A tryptophan on a beta strand, with aromatic and aliphatic side chains for neighbours, marked the binding site on the target, ribosomal silencing factor RsfS from Bacteroidota.

Target sequence: MEKTEKLVDTIIKGVQEKKGEEIVVINLTEIEGAIAKYFVICQGNSPTQVEAIASSIGDIVRESLHEKPIHVAGLGNNQWVAIDFSDVLVHVFLPETRTYYNLEMLWEDAKLTKIPNLD

Starting minibinder, 92 residues: MKRAEEIFEKLKEIRAGEGDREEVYEDLVEFVKEMKEEYGDNEIVKQMEKIVDGMTDTVKKQGYSSDLLHLHLLLFQIFLFEFIRRERRRNQ

Here is the predicted structure of the unmutated complex.
Amino acid sequence: MEKTEKLVDTIIKGVQEKKGEEIVVINLTEIEGAIAKYFVICQGNSPTQVEAIASSIGDIVRESLHEKPIHVAGLGNNQWVAIDFSDVLVHVFLPETRTYYNLEMLWEDAKLTKIPNLD
Amino acid sequence: MKRAEEIFEKLKEIRAGEGDREEVYEDLVEFVKEMKEEYGDNEIVKQMEKIVDGMTDTVKKQGYSSDLLHLHLLLFQIFLFEFIRRERRRNQ
């Protein structure tokens, strides 16, 4: 299993642990020169949940893979947090902010995988 | 197009924790004005304008060292990458 794909799977588990919703994985591996190999986009329904999701992702990746992000931006405000793992960029949005930027619809030729919400 | 690629390289430096945020921000303000004139209602250009508007508000309220500014610069890099890629494909 590729290291990057294992990272994506671990991130998804971190999102789900805090009941993050509407998880989308964008596969950019066939796009030459892309700034990352994957994007993981998800949402929380409150600033508190956004922060919890972001922290969960950091914790599980550190515990399971012994990796840390090169940068985390947006903590405190929690309207939108980005976690930069270099090959994987994670975006945790409030729903309103997610719709405003419409990041996930940017690529028409990238493979998008929607991860069902947990009940 | 050459201008867009130069700006993209500067944004790569910013993501790596290098470069000059104030210089790049000022470049982006001018760049978006040029892109609006050239590309009109292009959807990626519209989104880039929204991102620069957010940067302007952030710089005003929090200054150039703001974590939120880093977030907006990263988002702009993402949209600019795809803008360049589409323009290259149109010109092939």

The binder's fourth helix lay across this site. Its L71 and L75 met the tryptophan, target W80, while its R85 and R89 paired with target D109. The first helix reached target I35 and D84, and the third lay beside target Y100, Y101 and L106. All structures and outcomes described here were predicted by computation, and none was checked by experiment.

## Design 1: positions 67 and 79

Changing the binder from D to S at position 67 and F to Y at position 79 left its ranking about the same. Serine kept the hydrogen bond to the backbone of target G74 but lost target H71 and A73. Tyrosine preserved the packing against target L103 and L106 and bonded to the backbone of target Y101, which binder Q47 released. Gains and losses may have cancelled, and the starting sequence remained the baseline.

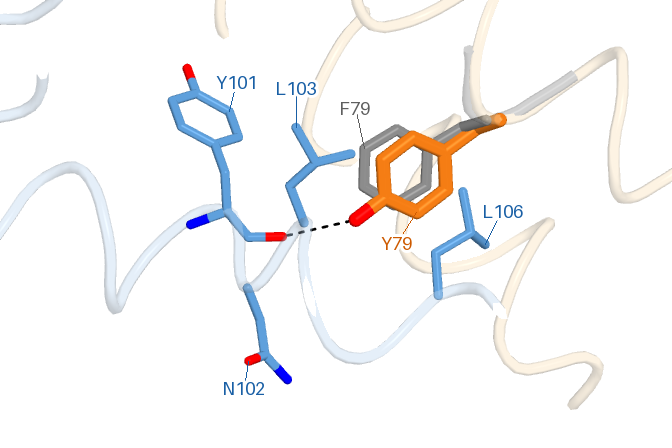
F to Y at position 79, with the old side chain in gray, the new one in orange, and target residues including Y101, L103 and L106 in blue. Here and below, any dashes link polar atoms that lie close in one sampled model; the text counts only contacts that most of the models share.

## Design 2: positions 75, 78 and 85

With L to M at position 75, I to L at position 78 and R to V at position 85, the design scored below the baseline. Methionine retained the old leucine's partners, but position 78 lost target W107. Valine, short and uncharged, gave up both the salt bridge to target D109 and the contact with target I31. The losses at either position could have mattered.

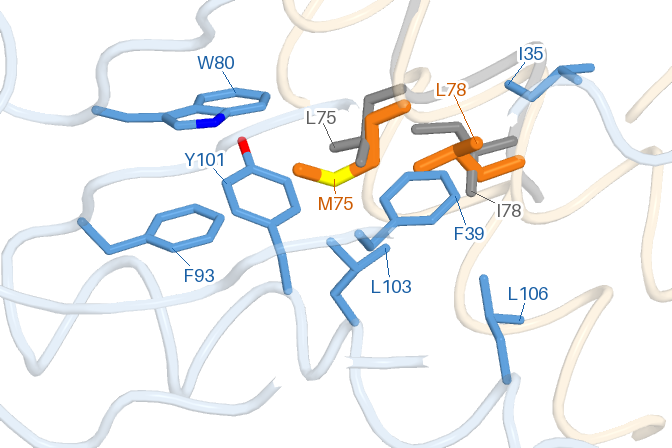
I to L at position 78 and L to M at position 75, with target I35, F39, W80 and Y101.

## Design 3: positions 79 and 81

Together, F to Y at position 79 and F to A at position 81 were predicted to be helpful. The tyrosine hydroxyl again reached the backbone of target Y101. Alanine only grazed target G33 and I35, where phenylalanine had rested against I31, G33 and A34. A large ring may have fitted that loop poorly, although the contacts alone did not explain the gain. Both edits passed into the new baseline.

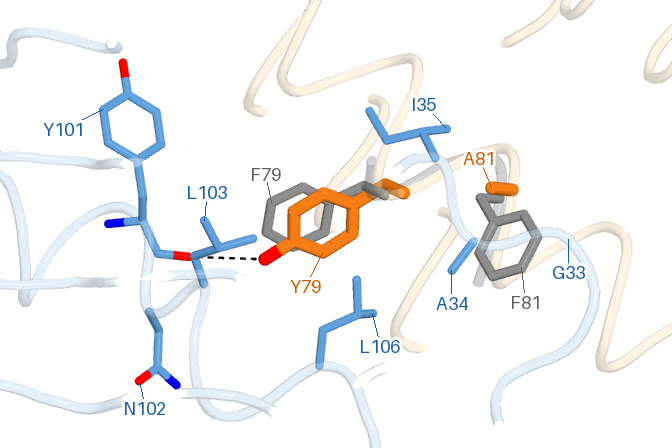
F to Y at position 79 and F to A at position 81, with target G33, I35, Y101 and L106.

## Design 4: positions 67, 71 and 85

The modelled interaction became much weaker after D to Y at position 67, L to F at position 71 and R to H at position 85. Phenylalanine spread beyond leucine's site on target A73, W80 and A82, reaching H71, I83 and D84. Meanwhile, the hydrogen bond to target G74 and position 85's salt bridge to target D109 disappeared. The broader packing apparently could not make up for these polar links, or was itself a source of crowding.

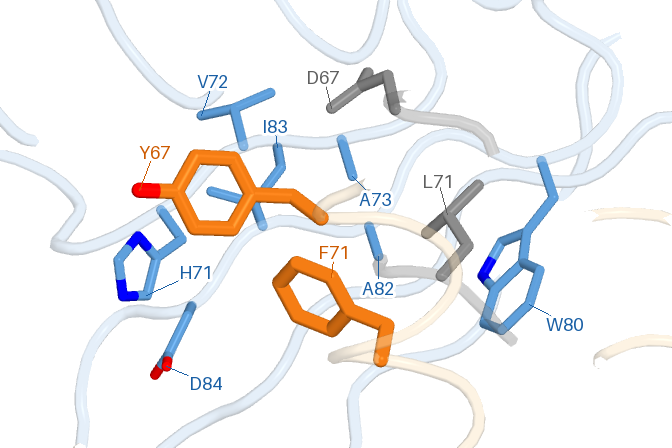
L to F at position 71 and D to Y at position 67, with target H71, A73, W80 and A82.

## Design 5: positions 15, 71 and 74

A design carrying R to V at position 15, L to K at position 71 and L to Y at position 74 ranked far worse. Valine replaced none of arginine's links to target D84 or the backbone of I35 and S86. Lysine found the backbone of target W80, but placing its charge on a nonpolar patch was probably costly. Tyrosine's new contact with target L89 did not rescue the combination.

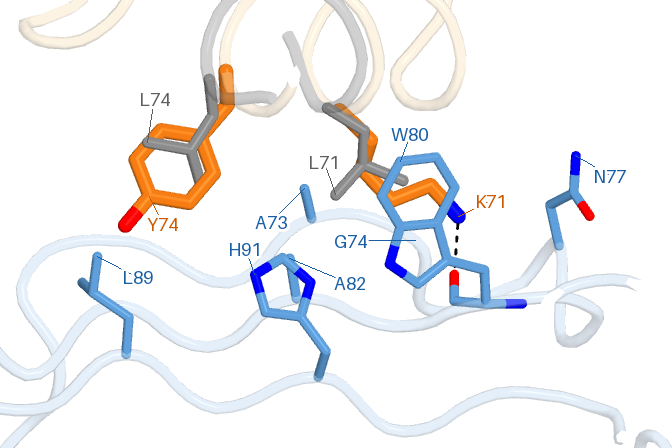
L to K at position 71 and L to Y at position 74, with target A73, W80, A82 and L89.

## Design 6: positions 15 and 82

After R to W at position 15 and E to Y at position 82, the binder was predicted to bind far more weakly. Tryptophan hydrogen-bonded to target D84 but reproduced neither arginine's charge pairing nor its backbone bonds. Tyrosine removed a negative charge near target D109, which might have helped, yet both position 82 and binder I78 lost touch with target W107.

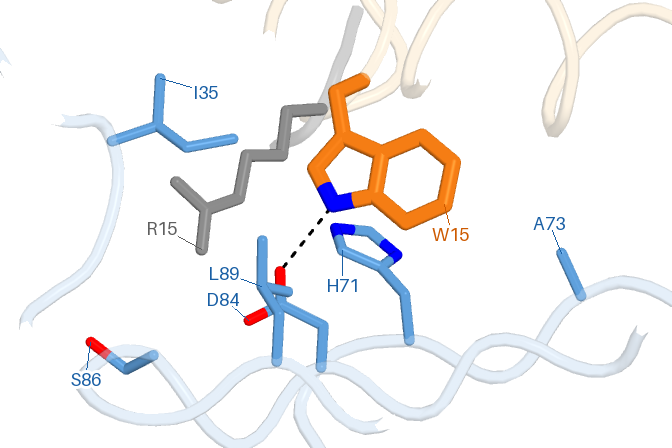
R to W at position 15, with target I35, H71, D84 and S86.

## Design 7: positions 67 and 70

The pairing of D to E at position 67 with H to Q at position 70 was predicted to be harmful. Glutamate kept the charge but lost the backbone bond to target G74, suggesting that one extra carbon spoiled the geometry. Glutamine held on to target A73 while giving up histidine's contact with target H71.

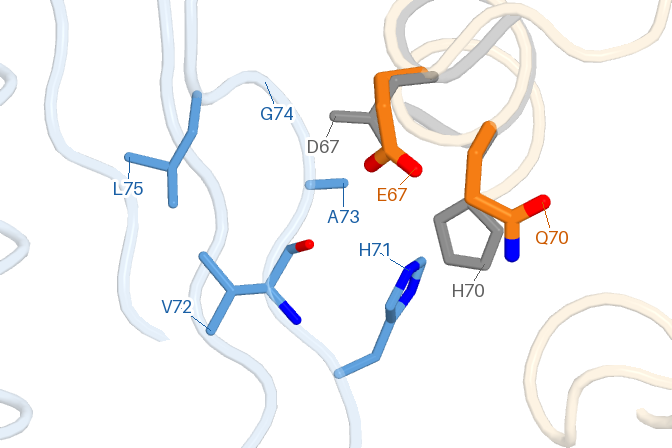
D to E at position 67 and H to Q at position 70, with target H71, A73 and G74.

## Design 8: positions 8, 67 and 74

Combining F to M at position 8, D to V at position 67 and L to R at position 74 gave a design that scored far below the baseline. Methionine lost the ring's contact with target I35, and valine had no polar group to offer target G74. The new arginine paired with target D84, while binder R15 lost its bonds to the target backbone, perhaps because the two arginines competed for the same region.

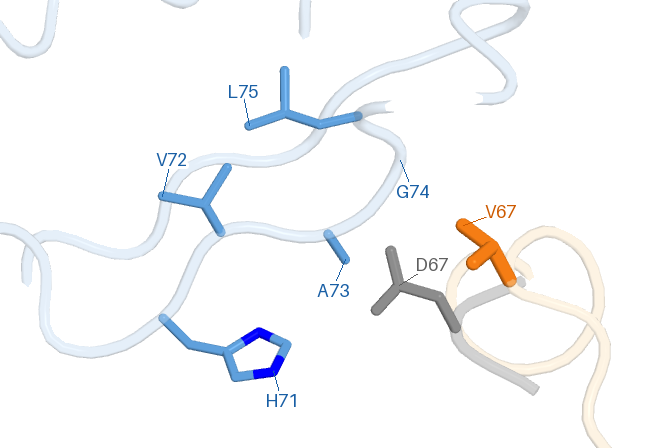
D to V at position 67, with target A73 and G74.

## Design 9: positions 50, 67 and 79

The edits K to M at position 50, D to W at position 67 and Y to D at position 79 greatly weakened the modelled interaction. Each removed a hydrogen bond to the target backbone, at Y100, G74 and Y101 respectively. Aspartate also lost target L103 and set a charge against L106, a likely poor substitute for an aromatic ring on that nonpolar surface.

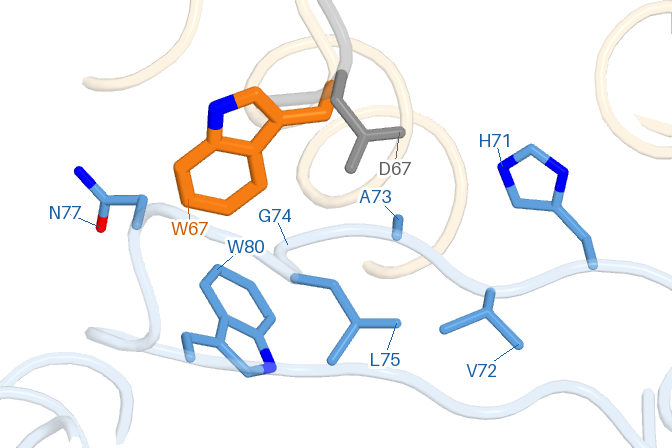
D to W at position 67, with target A73, G74 and N77.

## Design 10: positions 44, 50 and 67

As a group, I to V at position 44, K to H at position 50 and D to S at position 67 were predicted to be harmless, though no improvement, and the baseline stood. Contacts from positions 44 and 50 to target L106 and Y100 faded, suggesting that they contributed little. Serine, short and polar like aspartate, again preserved the backbone bond to target G74.

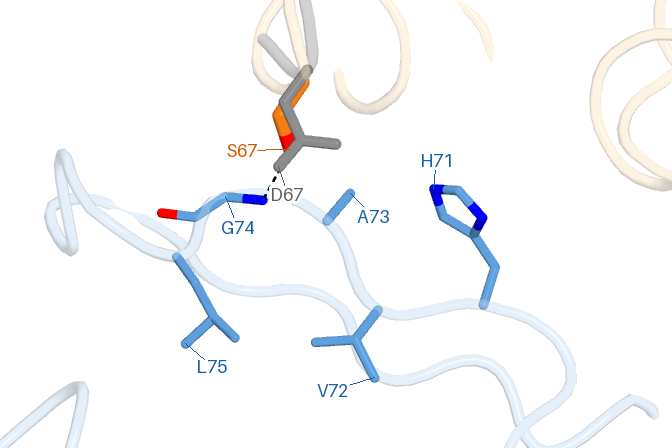
D to S at position 67, with target A73 and G74.

## Design 11: positions 8, 50 and 81

The binder ranked worse with F to L at position 8, K to R at position 50 and A to M at position 81. Leucine fell short of target I35, and arginine stayed against target Y100 without lysine's backbone bond. Methionine added packing on target A34 and I35, so, as in design 3, more bulk beside this loop went with the lower ranking, though its effect was not isolated.

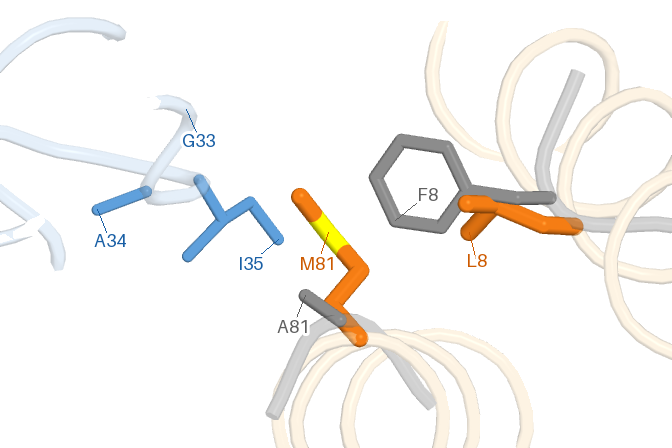
A to M at position 81 and F to L at position 8, with target G33, A34 and I35.

## Design 12: positions 47, 51 and 68

With Q to M at position 47, I to L at position 51 and L to M at position 68, the design was predicted to bind more tightly. Positions 47 and 51, previously making little or no contact, both settled against target Y101, while position 68 still had no stable partner. Nonpolar cover for that aromatic ring plausibly outweighed the lost links between binder K50 and target Y100. All three edits entered the baseline.

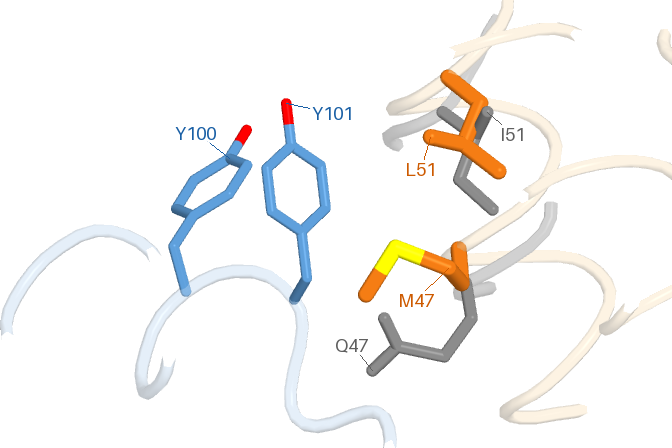
Q to M at position 47 and I to L at position 51, with target Y100 and Y101.

## Design 13: positions 15, 71 and 75

The set of R to F at position 15, L to Y at position 71 and L to I at position 75 was predicted to be very harmful. Phenylalanine touched target I35 but made none of arginine's polar bonds. Tyrosine extended to target L89, V90 and H91, and isoleucine lost target Y101 and L103. The binder shifted on the target, possibly to accommodate the larger residue at position 71.

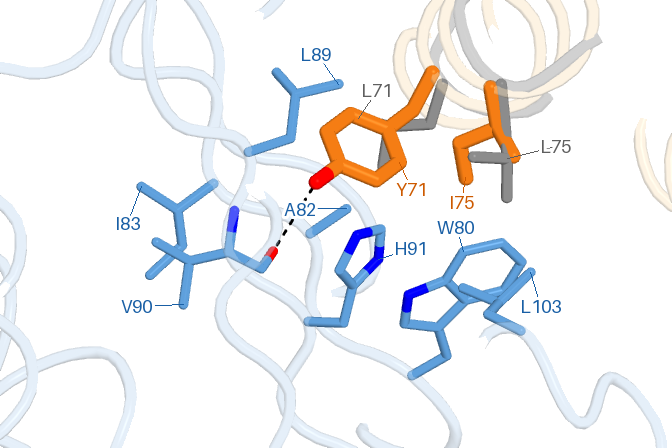
L to Y at position 71 and L to I at position 75, with target W80, A82 and H91 and the old binder superimposed on the new pose.

## Design 14: positions 70, 77 and 82

Introducing H to N at position 70, Q to K at position 77 and E to D at position 82 dropped the design far below the baseline. Lysine maintained the contact with target I35. Asparagine, however, lost target H71 and A73, and aspartate left target L106 and only brushed W107. Both replacements seemed too short to preserve the packing that polar side chains can also supply.

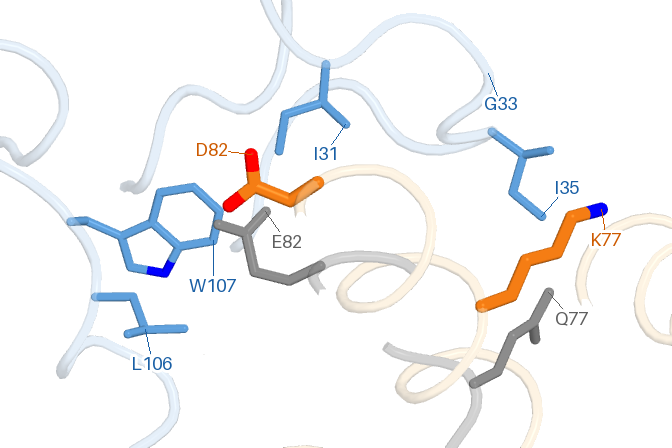
E to D at position 82 and Q to K at position 77, with target I31, I35, L106 and W107.

## Design 15: positions 79, 82 and 85

Following Y to F at position 79, E to Y at position 82 and R to H at position 85, the modelled interaction was far weaker. The new tyrosine gained backbone bonds to target L106 and E108. Against that, phenylalanine lacked the hydroxyl for target Y101, histidine lost the salt bridge to target D109, and binder R86 released the backbone of target L106. These losses may have dominated.

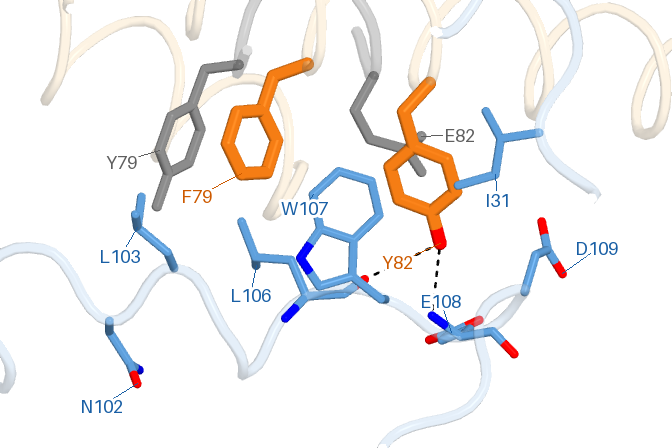
E to Y at position 82 and Y to F at position 79, with target L106, W107, E108 and D109.

## Design 16: positions 50 and 67

The design with K to M at position 50 and D to L at position 67 ranked much worse. Methionine lay closer against target Y100 than lysine had, whereas leucine lost the bond to target G74 and only skimmed A73. Position 67 seemed the likelier cause, since every replacement there that broke this bond had accompanied a decline.

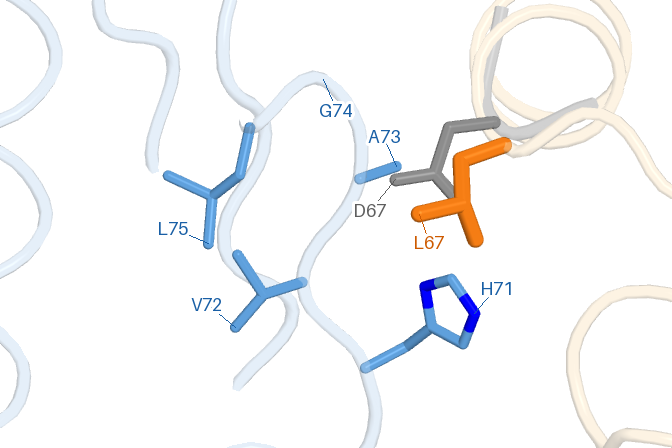
D to L at position 67, with target H71, A73 and G74.

## Design 17: positions 8 and 47

Weaker binding was predicted for F to Y at position 8 together with M to N at position 47. Tyrosine met target I35 as phenylalanine had, but the shorter, polar asparagine lost target Y101. Binder K50 regained target Y100 without offsetting the decline, consistent with Y101 being the more valuable partner.

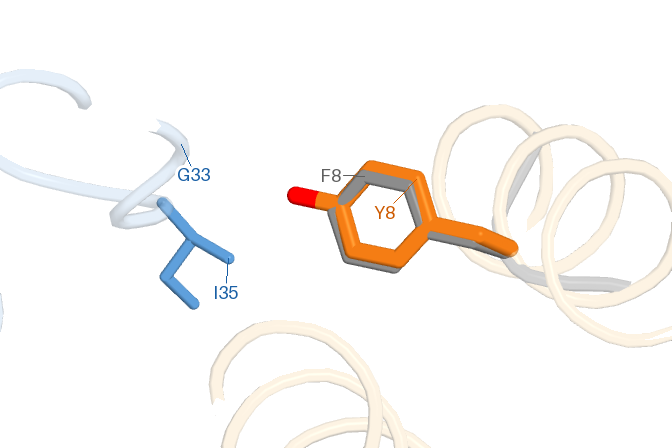
F to Y at position 8, with target G33 and I35.

## Design 18: positions 68 and 75

With M to L at position 68 and L to V at position 75, the design scored about level with the baseline, which was retained. Valine kept target W80 but lost Y101 and L103. Binder I78 and Y79 picked up target L103, perhaps compensating. The restored leucine hardly reached target W80, and the tie suggested that methionine at position 68 was dispensable.

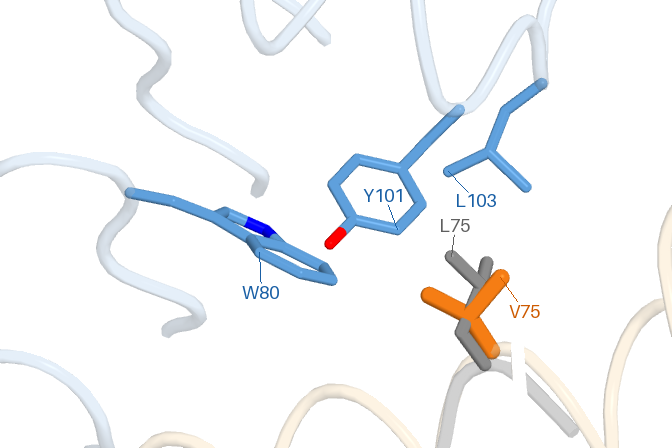
L to V at position 75, with target W80, Y101 and L103.

## Design 19: positions 44 and 71

The edits I to W at position 44 and L to M at position 71 were predicted to be strongly harmful. Tryptophan still met target L106, and methionine kept leucine's partners while adding target G74 and V81. Binder H70 lost target A73, but the contacts did not explain so large a decline.

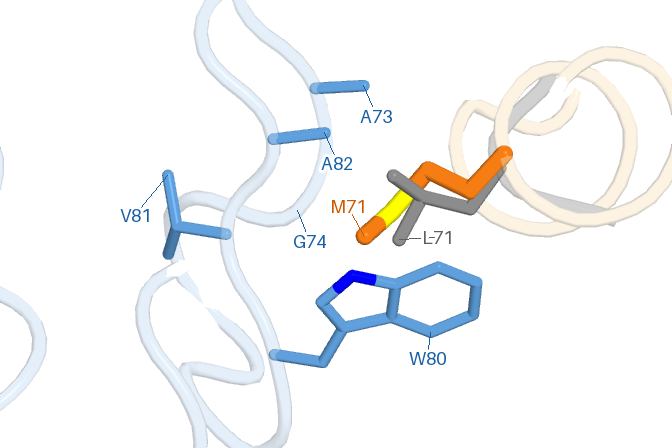
L to M at position 71, with target A73, G74, W80, V81 and A82.

## The final design

Design 12 was the best overall and ranked far better than the start. It carried Q to M at position 47, I to L at position 51, L to M at position 68, F to Y at position 79 and F to A at position 81.

Final sequence: MKRAEEIFEKLKEIRAGEGDREEVYEDLVEFVKEMKEEYGDNEIVKMMEKLVDGMTDTVKKQGYSSDMLHLHLLLFQIYLAEFIRRERRRNQ

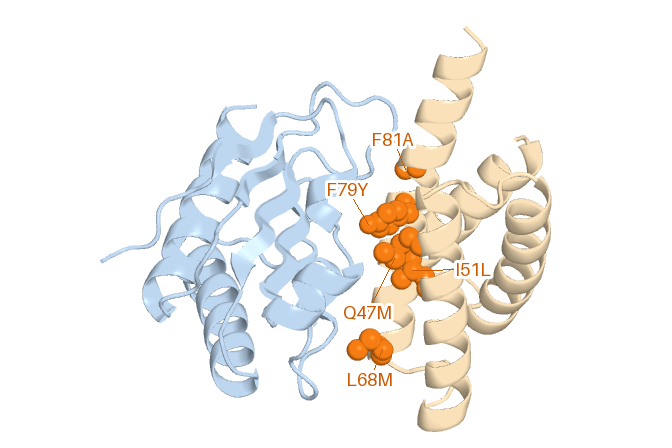
The whole final complex, with the target in pale blue, the binder in pale orange and side chains that differ from the start as orange spheres.

Because edits came in groups, preferences at single positions remained inferences. The predictions favored a nonpolar centre, with binder L71 on target A73, W80 and A82, leucine or valine at position 75 on target W80, and binder I78 against target I35, F39 and W107. Around it, they favored binder M47 and L51 covering target Y101, binder F8 on target I35, and binder H70 and E82 reaching target H71 and W107 respectively.

The favored polar links came from arginine at positions 15 and 85, facing target D84 and D109, and from two bonds to the target backbone: aspartate or serine at position 67 for G74, and tyrosine at position 79 for Y101. The changes to avoid were removing those arginines, placing long or nonpolar residues at position 67, putting rings, charge or extra length at position 71, and probably adding bulk at position 81.